The target is a gamma-butyrobetaine hydroxylase-like N-terminal domain-containing protein from Burkholderiaceae.

Target sequence: MTPPTDITLDPSGRAMTLRWPDRETQRIDYARLRRDCPCAECRRIRRDGGSVPVQPDIALEHVEAAGYGIRLVFGDGHARGIYPWSYLAELAQA

Starting minibinder: QYVFVIDPNRNELSGDPPTDDPNVVVGEMTDPDGIVWYWEVRRRPRADGSALFTIRFLRAADVAQ

Backbone model:
């Protein structure tokens, strides 16, 4: 899947906005990105019926590009999540 | 490879090949199909001391010569 046209990070609003070439623009709160982190640890927690612990005002501290998605580092120290472009697109649809 | 750091809490932007504009960092990445994308991160300061950070993804054909 190709990357979005752009991603805008809003530290005050604690959300990111993704614009896609052929889809609706989406806005995803940092708290949702953290809750739905696709790393093995977070997927295991959700699979086991638990909830990923998320501070409601969680900060996004670093973003790193990879060819298939982005790695996000959050203010709680969680840095294990790489979010493929297709995963980000699906988050908007849910 | 090129790495950028966006630190929105400190309103800071840095990267390995800096540009002449301290609000702009550029680089490239290769997607799984072998296509090269150029990325640009632009910091846009706001009056309250915060900033918006926009990451654009550009094909080589879209980058002006």
């Amino acid at each position: 899947m190709t990357p979005p046209t752009d991603i805008t990070l809003d530290p005050s609003g604690r959300a990111m906005t993704l614009r896609w070439p052929d889809r609706e623009t989406q806005r995803i709160d940092y708290a949702r990105l953290r809750r739905d982190c696709p790393c093995a640890e977070c997927r295991r927690i959700r699979r086991d019926g638990g909830s990923v612990p998320v501070q409601p005002d969680i900060a996004l501290e670093h973003v790193e590009a990879a060819g298939y998605g982005i790695r996000l580092v959050f203010g709680d120290g969680h840095a294990r999540g790489i979010y493929p472009w297709s995963y980000l697109a699906e988050l908007a649809q849910a | 490879q090129y790495v950028f750091v966006i630190d929105p809490n400190r309103n800071e932007l840095s990267g390995d090949p800096p540009t002449d504009d301290p609000n702009v960092v550029v680089g490239e990445m290769t997607d799984p199909d072998g296509i090269v994308w150029y990325w640009e991160v632009r910091r846009r300061p706001r009056a309250d001391g915060s900033a918006l950070f926009t990451i654009r993804f550009l094909r080589a054909a879209d980058v002006a010569q």

All structures are predicted, and every binding outcome is inferred from them rather than measured.

## Mutant 1

With p.Arg46Lys and p.Leu52Phe in the binder, binding is expected to stay level with the starting design, which remains the incumbent, or best so far. Lys46 makes a salt bridge to target Asp10, which arginine only grazed. Phe52 keeps leucine's packing on target Asp10 but loses Thr8, so gains and losses may cancel.

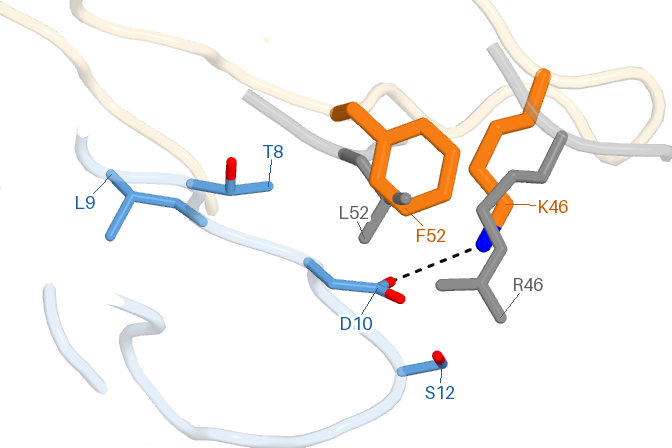
Binder p.Leu52Phe and p.Arg46Lys, with old side chains gray, new ones orange, and target Thr8, Leu9, Asp10 and Ser12 blue. The close-ups each come from a single predicted structure, whose polar contacts are dashed; the text goes by what most predictions agree on, which may be fewer bonds.

## Mutant 2

The p.Asp31Gln, p.Thr54His mutant is predicted to be equivalent to the incumbent. Gln31 trades a glancing contact with target Gly67 for a hydrogen bond to the target's Met1 backbone. His54 still rests on target Asp6 but gives up threonine's hydrogen bond to Thr8.

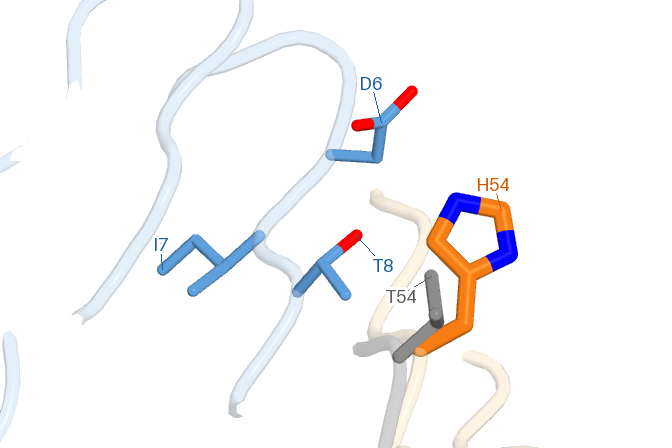
Binder p.Thr54His with target Asp6, Ile7 and Thr8.

## Mutant 3

Versus the incumbent, p.Pro8Ala with p.Phe57Trp is modelled to bind equally well. Ala8 settles against target Pro11, which proline only brushed. Trp57 keeps phenylalanine's contacts and adds target Asp6, but binder Ile55 stops packing against target Ile7.

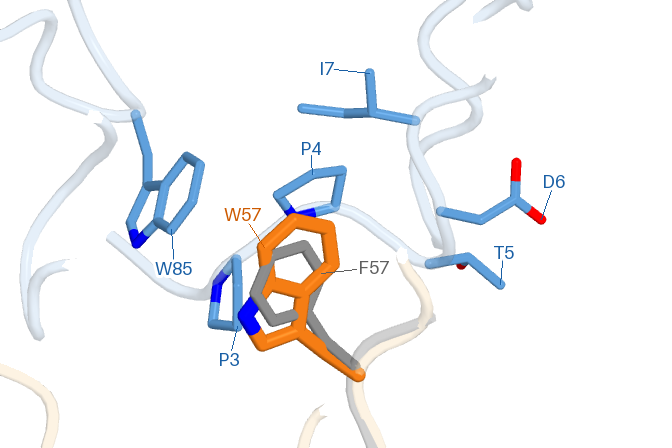
Binder p.Phe57Trp with target Pro3 through Ile7 and Trp85.

## Mutant 4

With p.Arg44Met and p.Ser50Thr, binding is expected to match the incumbent's. The old residues merely skim target Thr8 and Ser12, respectively, and the new ones make no lasting contact, suggesting that little was at stake.

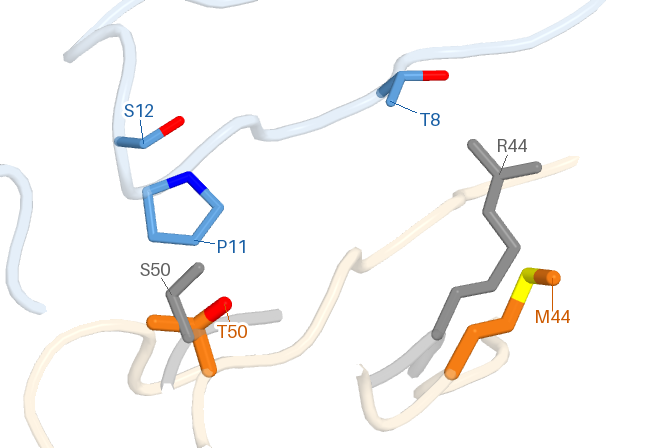
Binder p.Ser50Thr and p.Arg44Met with target Thr8, Pro11 and Ser12.

## Mutant 5

The p.Pro8Met, p.Val24Tyr mutant is a stronger predicted binder and becomes the incumbent. In the loop after the binder's first strand, Met8 replaces proline's faint contacts with packing on target Leu9, Leu60 and Glu61, plus a backbone hydrogen bond to Glu61. Methionine offers both hydrophobic reach and the backbone NH that proline lacks. Binder Phe4 and Ile6 also gain backbone bonds to target Ala65 and Val63. Position 24 stays off the interface, so Met8 is the likelier cause, though it is not tested alone.

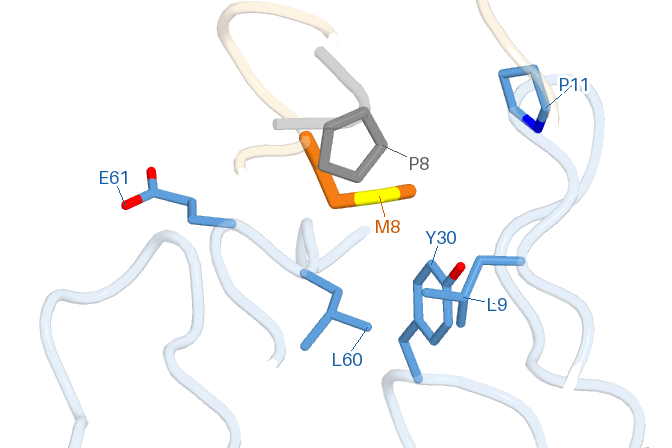
Binder p.Pro8Met with target Leu9, Pro11, Tyr30, Leu60 and Glu61.

## Mutant 6

Versus the incumbent, p.Asp31Ile with p.Trp37Phe is computed to bind equally well. Ile31, like aspartate, only skims the target's N-terminus. Phe37 covers target Thr2 and Pro3 as tryptophan did, so a smaller aromatic seems sufficient.

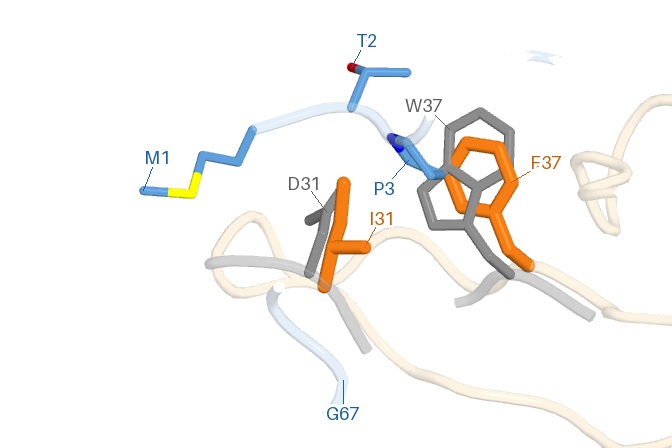
Binder p.Trp37Phe and p.Asp31Ile with target Met1, Thr2, Pro3 and Gly67.

## Mutant 7

With p.Val3Met and p.Met8Ile, predicted binding stays level. Met3 firms up valine's light touch on target Ala65. Ile8 loses target Leu9 but keeps Leu60, Glu61 and the backbone bond, which may be enough.

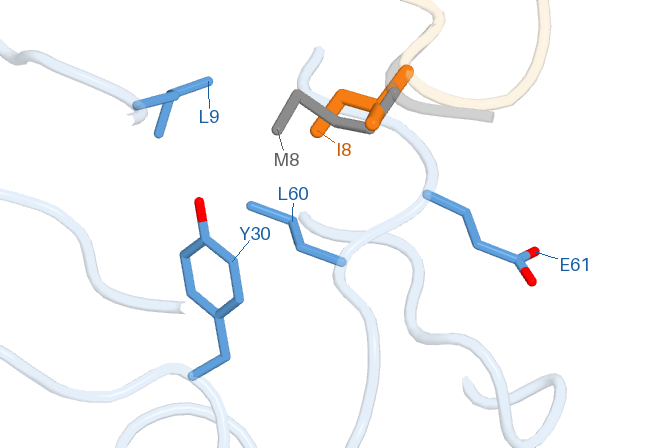
Binder p.Met8Ile with target Leu9, Tyr30, Leu60 and Glu61.

## Mutant 8

The p.Phe4Leu, p.Asp7Gln mutant is a weaker predicted binder than the incumbent. Leu4 holds target Ala65 but loses Val63 and Glu64, while Gln7 loosens aspartate's contact with target His62. Thinner packing along the first strand could be responsible, although mutant 7 loses those same Phe4 contacts without penalty.

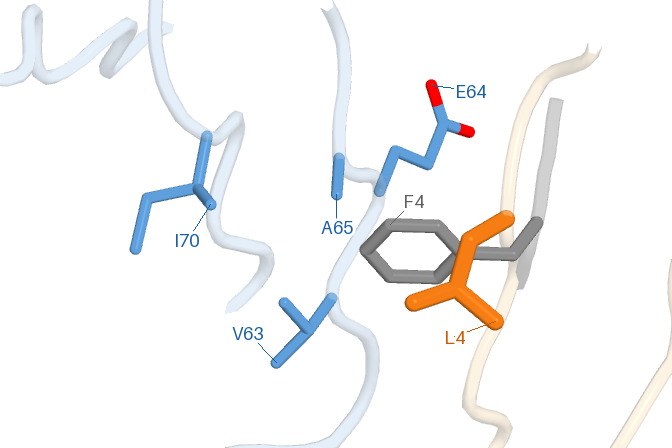
Binder p.Phe4Leu with target Val63, Glu64, Ala65 and Ile70.

## Mutant 9

Versus the incumbent, the combination of p.Asp7Lys, p.Met29Val and p.Arg46Phe is predicted to bind far worse. Previously, Asp7 lay against target His62, Met29 against target Pro3 and Trp85, and Arg46 formed a salt bridge with target Asp10. The mutant cannot be placed reliably on the target, so its contacts cannot tell us which replacement matters.

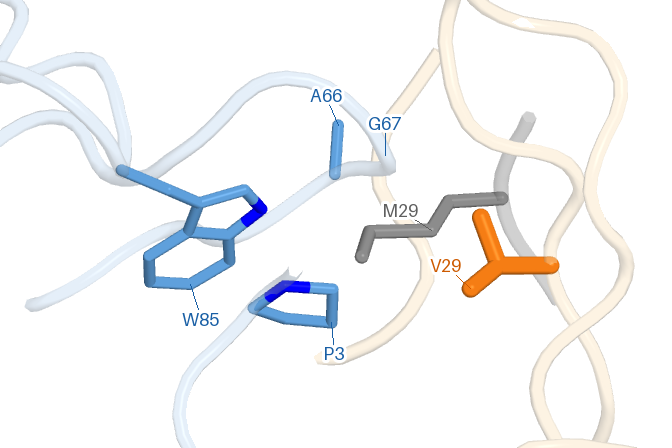
Binder p.Met29Val with target Pro3, Ala66, Gly67 and Trp85.

## Mutant 10

With p.Trp37His, p.Ser50Arg and p.Arg56Asn, binding is expected to decrease. His37 keeps target Pro3 but loses Thr2. Arg50 adds a hydrogen bond to the backbone of target Pro11, and position 56 remains marginal. The smaller, more polar ring at 37 is a plausible cause.

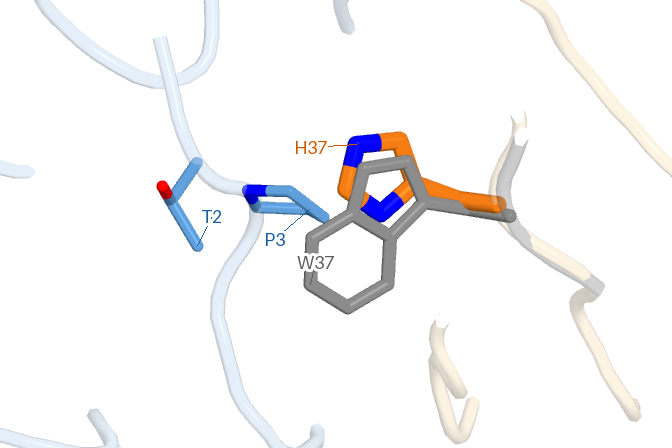
Binder p.Trp37His with target Thr2 and Pro3.

## Mutant 11

The p.Val5Leu, p.Asp7Tyr, p.Ser50Leu mutant is modelled as equivalent to the incumbent. Leu5 retains target Glu64 but loses His62, while Tyr7 and Leu50 preserve the contacts with target His62 and Pro11. New backbone bonds from binder Val3 and Asn9 may offset lost packing along the first strand.

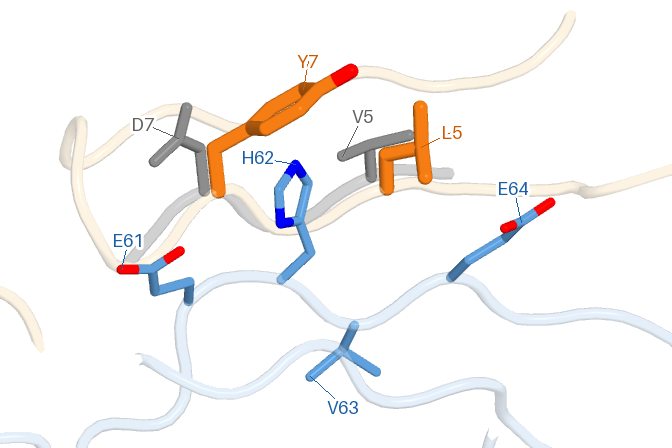
Binder p.Val5Leu and p.Asp7Tyr with target Glu61 through Glu64.

## Mutant 12

Versus the incumbent, the combination of p.Ile6Leu, p.Met8Glu and p.Arg46Trp is computed to bind far worse. The binder shifts, and positions 6 and 8 let go of target Leu9, Leu60, Glu61 and Val63, backbone bonds included. Trp46 keeps target Pro11 but cannot form the salt bridge to Asp10. Glutamate probably suits a site between leucines and another glutamate poorly, though any of the three replacements could contribute.

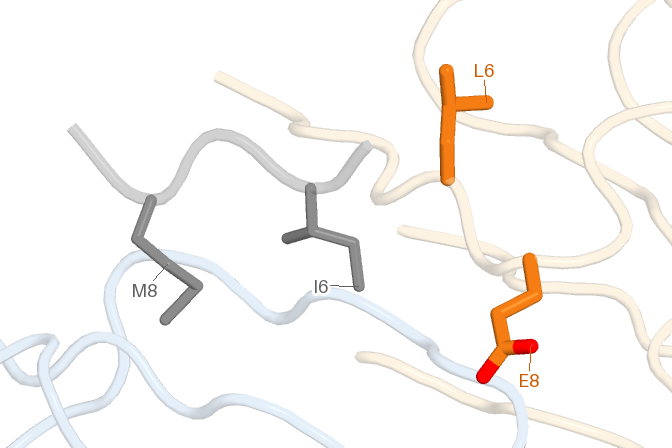
Binder p.Met8Glu and p.Ile6Leu, with the old binder superposed on the new pose and no target residue near enough to draw.

## Mutant 13

With p.Asp31Leu and p.Phe53Arg, binding is expected to fall. Leu31 gains packing on target Pro3 and Gly67, and Arg53 keeps phenylalanine's packing and backbone bond with target Leu9, so the local contacts do not explain it. A charge beside that leucine may be costly.

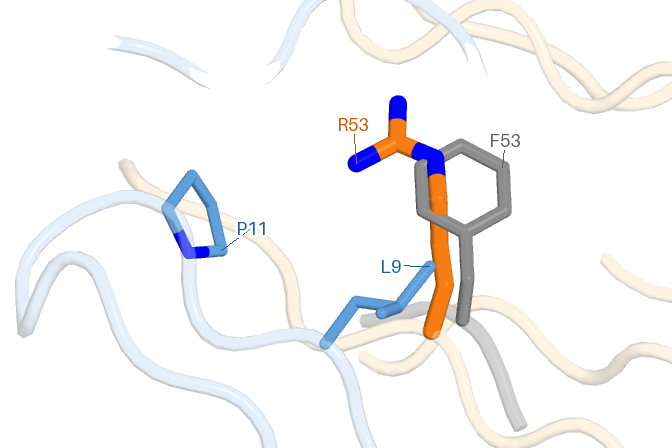
Binder p.Phe53Arg with target Leu9 and Pro11.

## Mutant 14

The p.Met8Val, p.Pro18Ala, p.Ile55Leu mutant is a weaker predicted binder. Val8 scarcely reaches target Leu9 and Leu60 and loses the backbone bond to Glu61. Leu55 preserves the contacts with target Ile7, and position 18 remains off the interface. Valine may simply be too short where methionine and isoleucine reach.

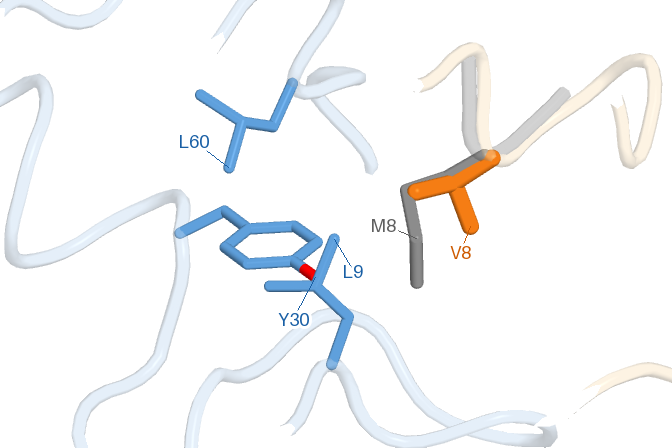
Binder p.Met8Val with target Leu9, Tyr30 and Leu60, the old binder superposed on the new pose.

## Mutant 15

Versus the incumbent, p.Met29Leu with p.Thr54Trp is predicted to bind equally well. Leu29 exchanges target Pro3 and Trp85 for Gly67. Trp54 leans on target Asp6, which threonine only grazed, perhaps compensating.

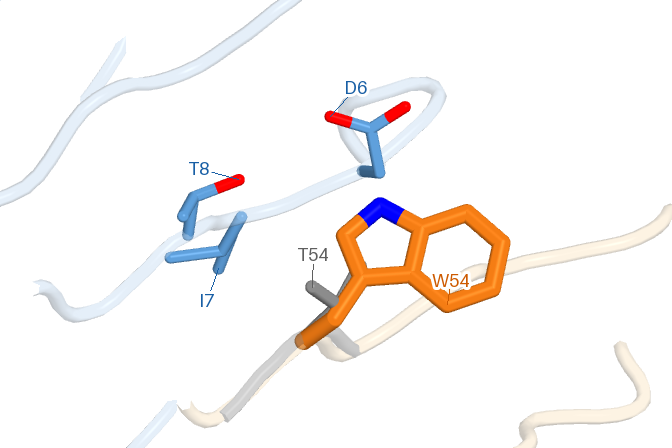
Binder p.Thr54Trp with target Asp6, Ile7 and Thr8.

## Mutant 16

With p.Asn11Leu, p.Asp16Asn and p.Val41Ala, binding is expected to increase, and all three pass into the new incumbent. On the binder's second strand, Leu11 meets the nonpolar ring of target Pro11, where asparagine had no stable contact. Binder Phe53 joins it there, and binder Asp33 hydrogen bonds to the target's Met1 backbone. Positions 16 and 41 stay off the interface, which points to Leu11 without excluding indirect effects.

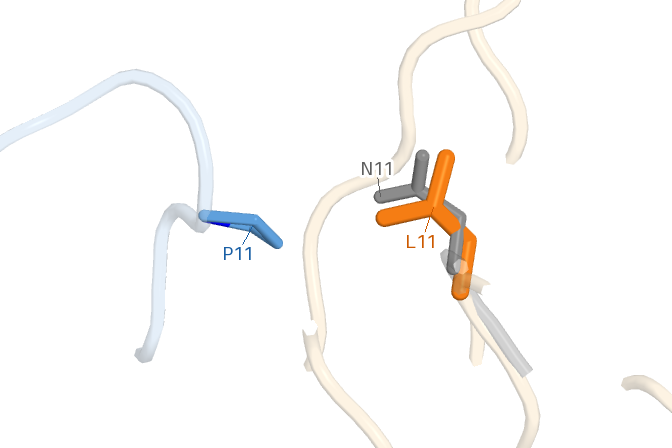
Binder p.Asn11Leu with target Pro11.

## Mutant 17

The p.Tyr2Val, p.Asp31His, p.Trp37Leu mutant is a far weaker predicted binder than the incumbent. Val2 keeps target Glu64 and His31 gains packing on target Met1, but Leu37 loses target Thr2. Binder Met29 also leaves target Pro3, and binder Asp33 loses its hydrogen bond. Removing the aromatic at 37 may loosen the hold on the target's N-terminus, though these modest changes hardly explain so large a drop.

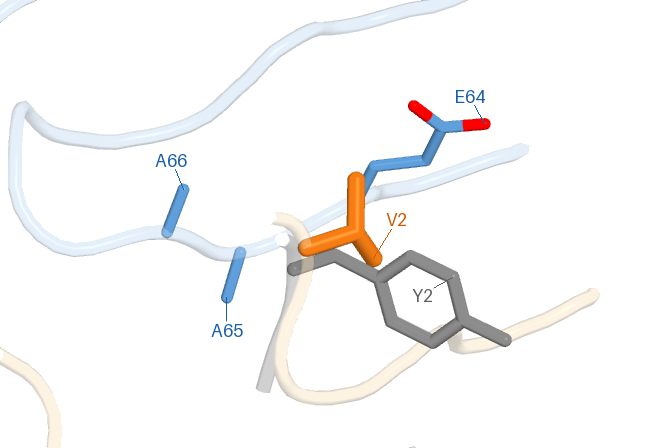
Binder p.Tyr2Val with target Glu64, Ala65 and Ala66.

## Mutant 18

Versus the incumbent, p.Leu52Tyr with p.Leu58Arg is predicted to bind better, and both are kept. Tyr52 stays on target Asp10 and loses Thr8, while position 58 has no lasting contact before or after. Binder Arg56, however, gains a salt bridge to target Asp6. The benefit may therefore be indirect, and cannot be assigned to either replacement.

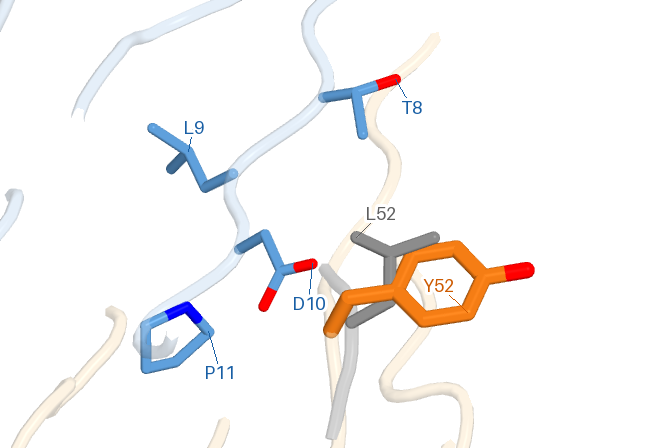
Binder p.Leu52Tyr with target Thr8 through Pro11.

## What the predictions favor

Mutant 18 is the best design overall, predicted to bind far better than the start. It carries p.Pro8Met, p.Asn11Leu, p.Asp16Asn, p.Val24Tyr, p.Val41Ala, p.Leu52Tyr and p.Leu58Arg.

Final sequence: QYVFVIDMNRLELSGNPPTDDPNYVVGEMTDPDGIVWYWEARRRPRADGSAYFTIRFRRAADVAQ

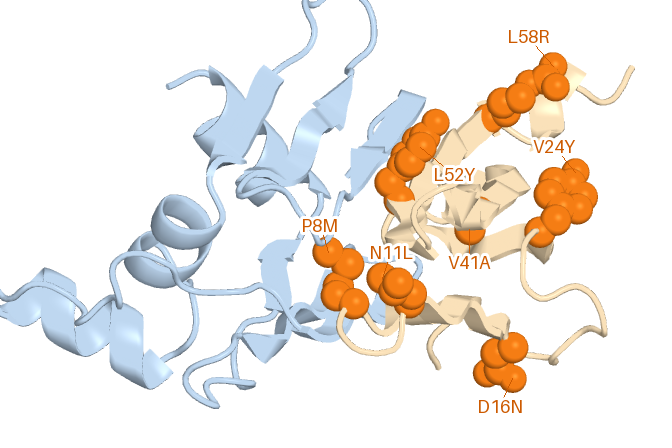
The final complex, target pale blue and binder pale orange, with side chains that differ from the start as orange spheres.

The predictions favor a binder that pairs backbone to backbone with two target strands. Binder Val3, Phe4, Ile6 and Met8 follow target Glu61 to Ala65, while binder Phe53, Ile55 and Phe57 follow target Thr5 to Leu9.

On that largely hydrophobic frame, they favor methionine or isoleucine at binder position 8 to reach target Leu60, leucine at 11 against target Pro11, and tryptophan or phenylalanine at 37 and 57 around target Pro3. Binder Arg46 and Arg56 supply positive partners for target Asp10 and Asp6, and binder Tyr52 and Arg58 are favored as a pair.

The replacements to avoid are less certain, since each comes with others. In the binder, the predictions argue against a short or acidic residue at 8, histidine or leucine at 37, an aromatic in place of Arg46, leucine in place of Phe4, and arginine in place of Phe53.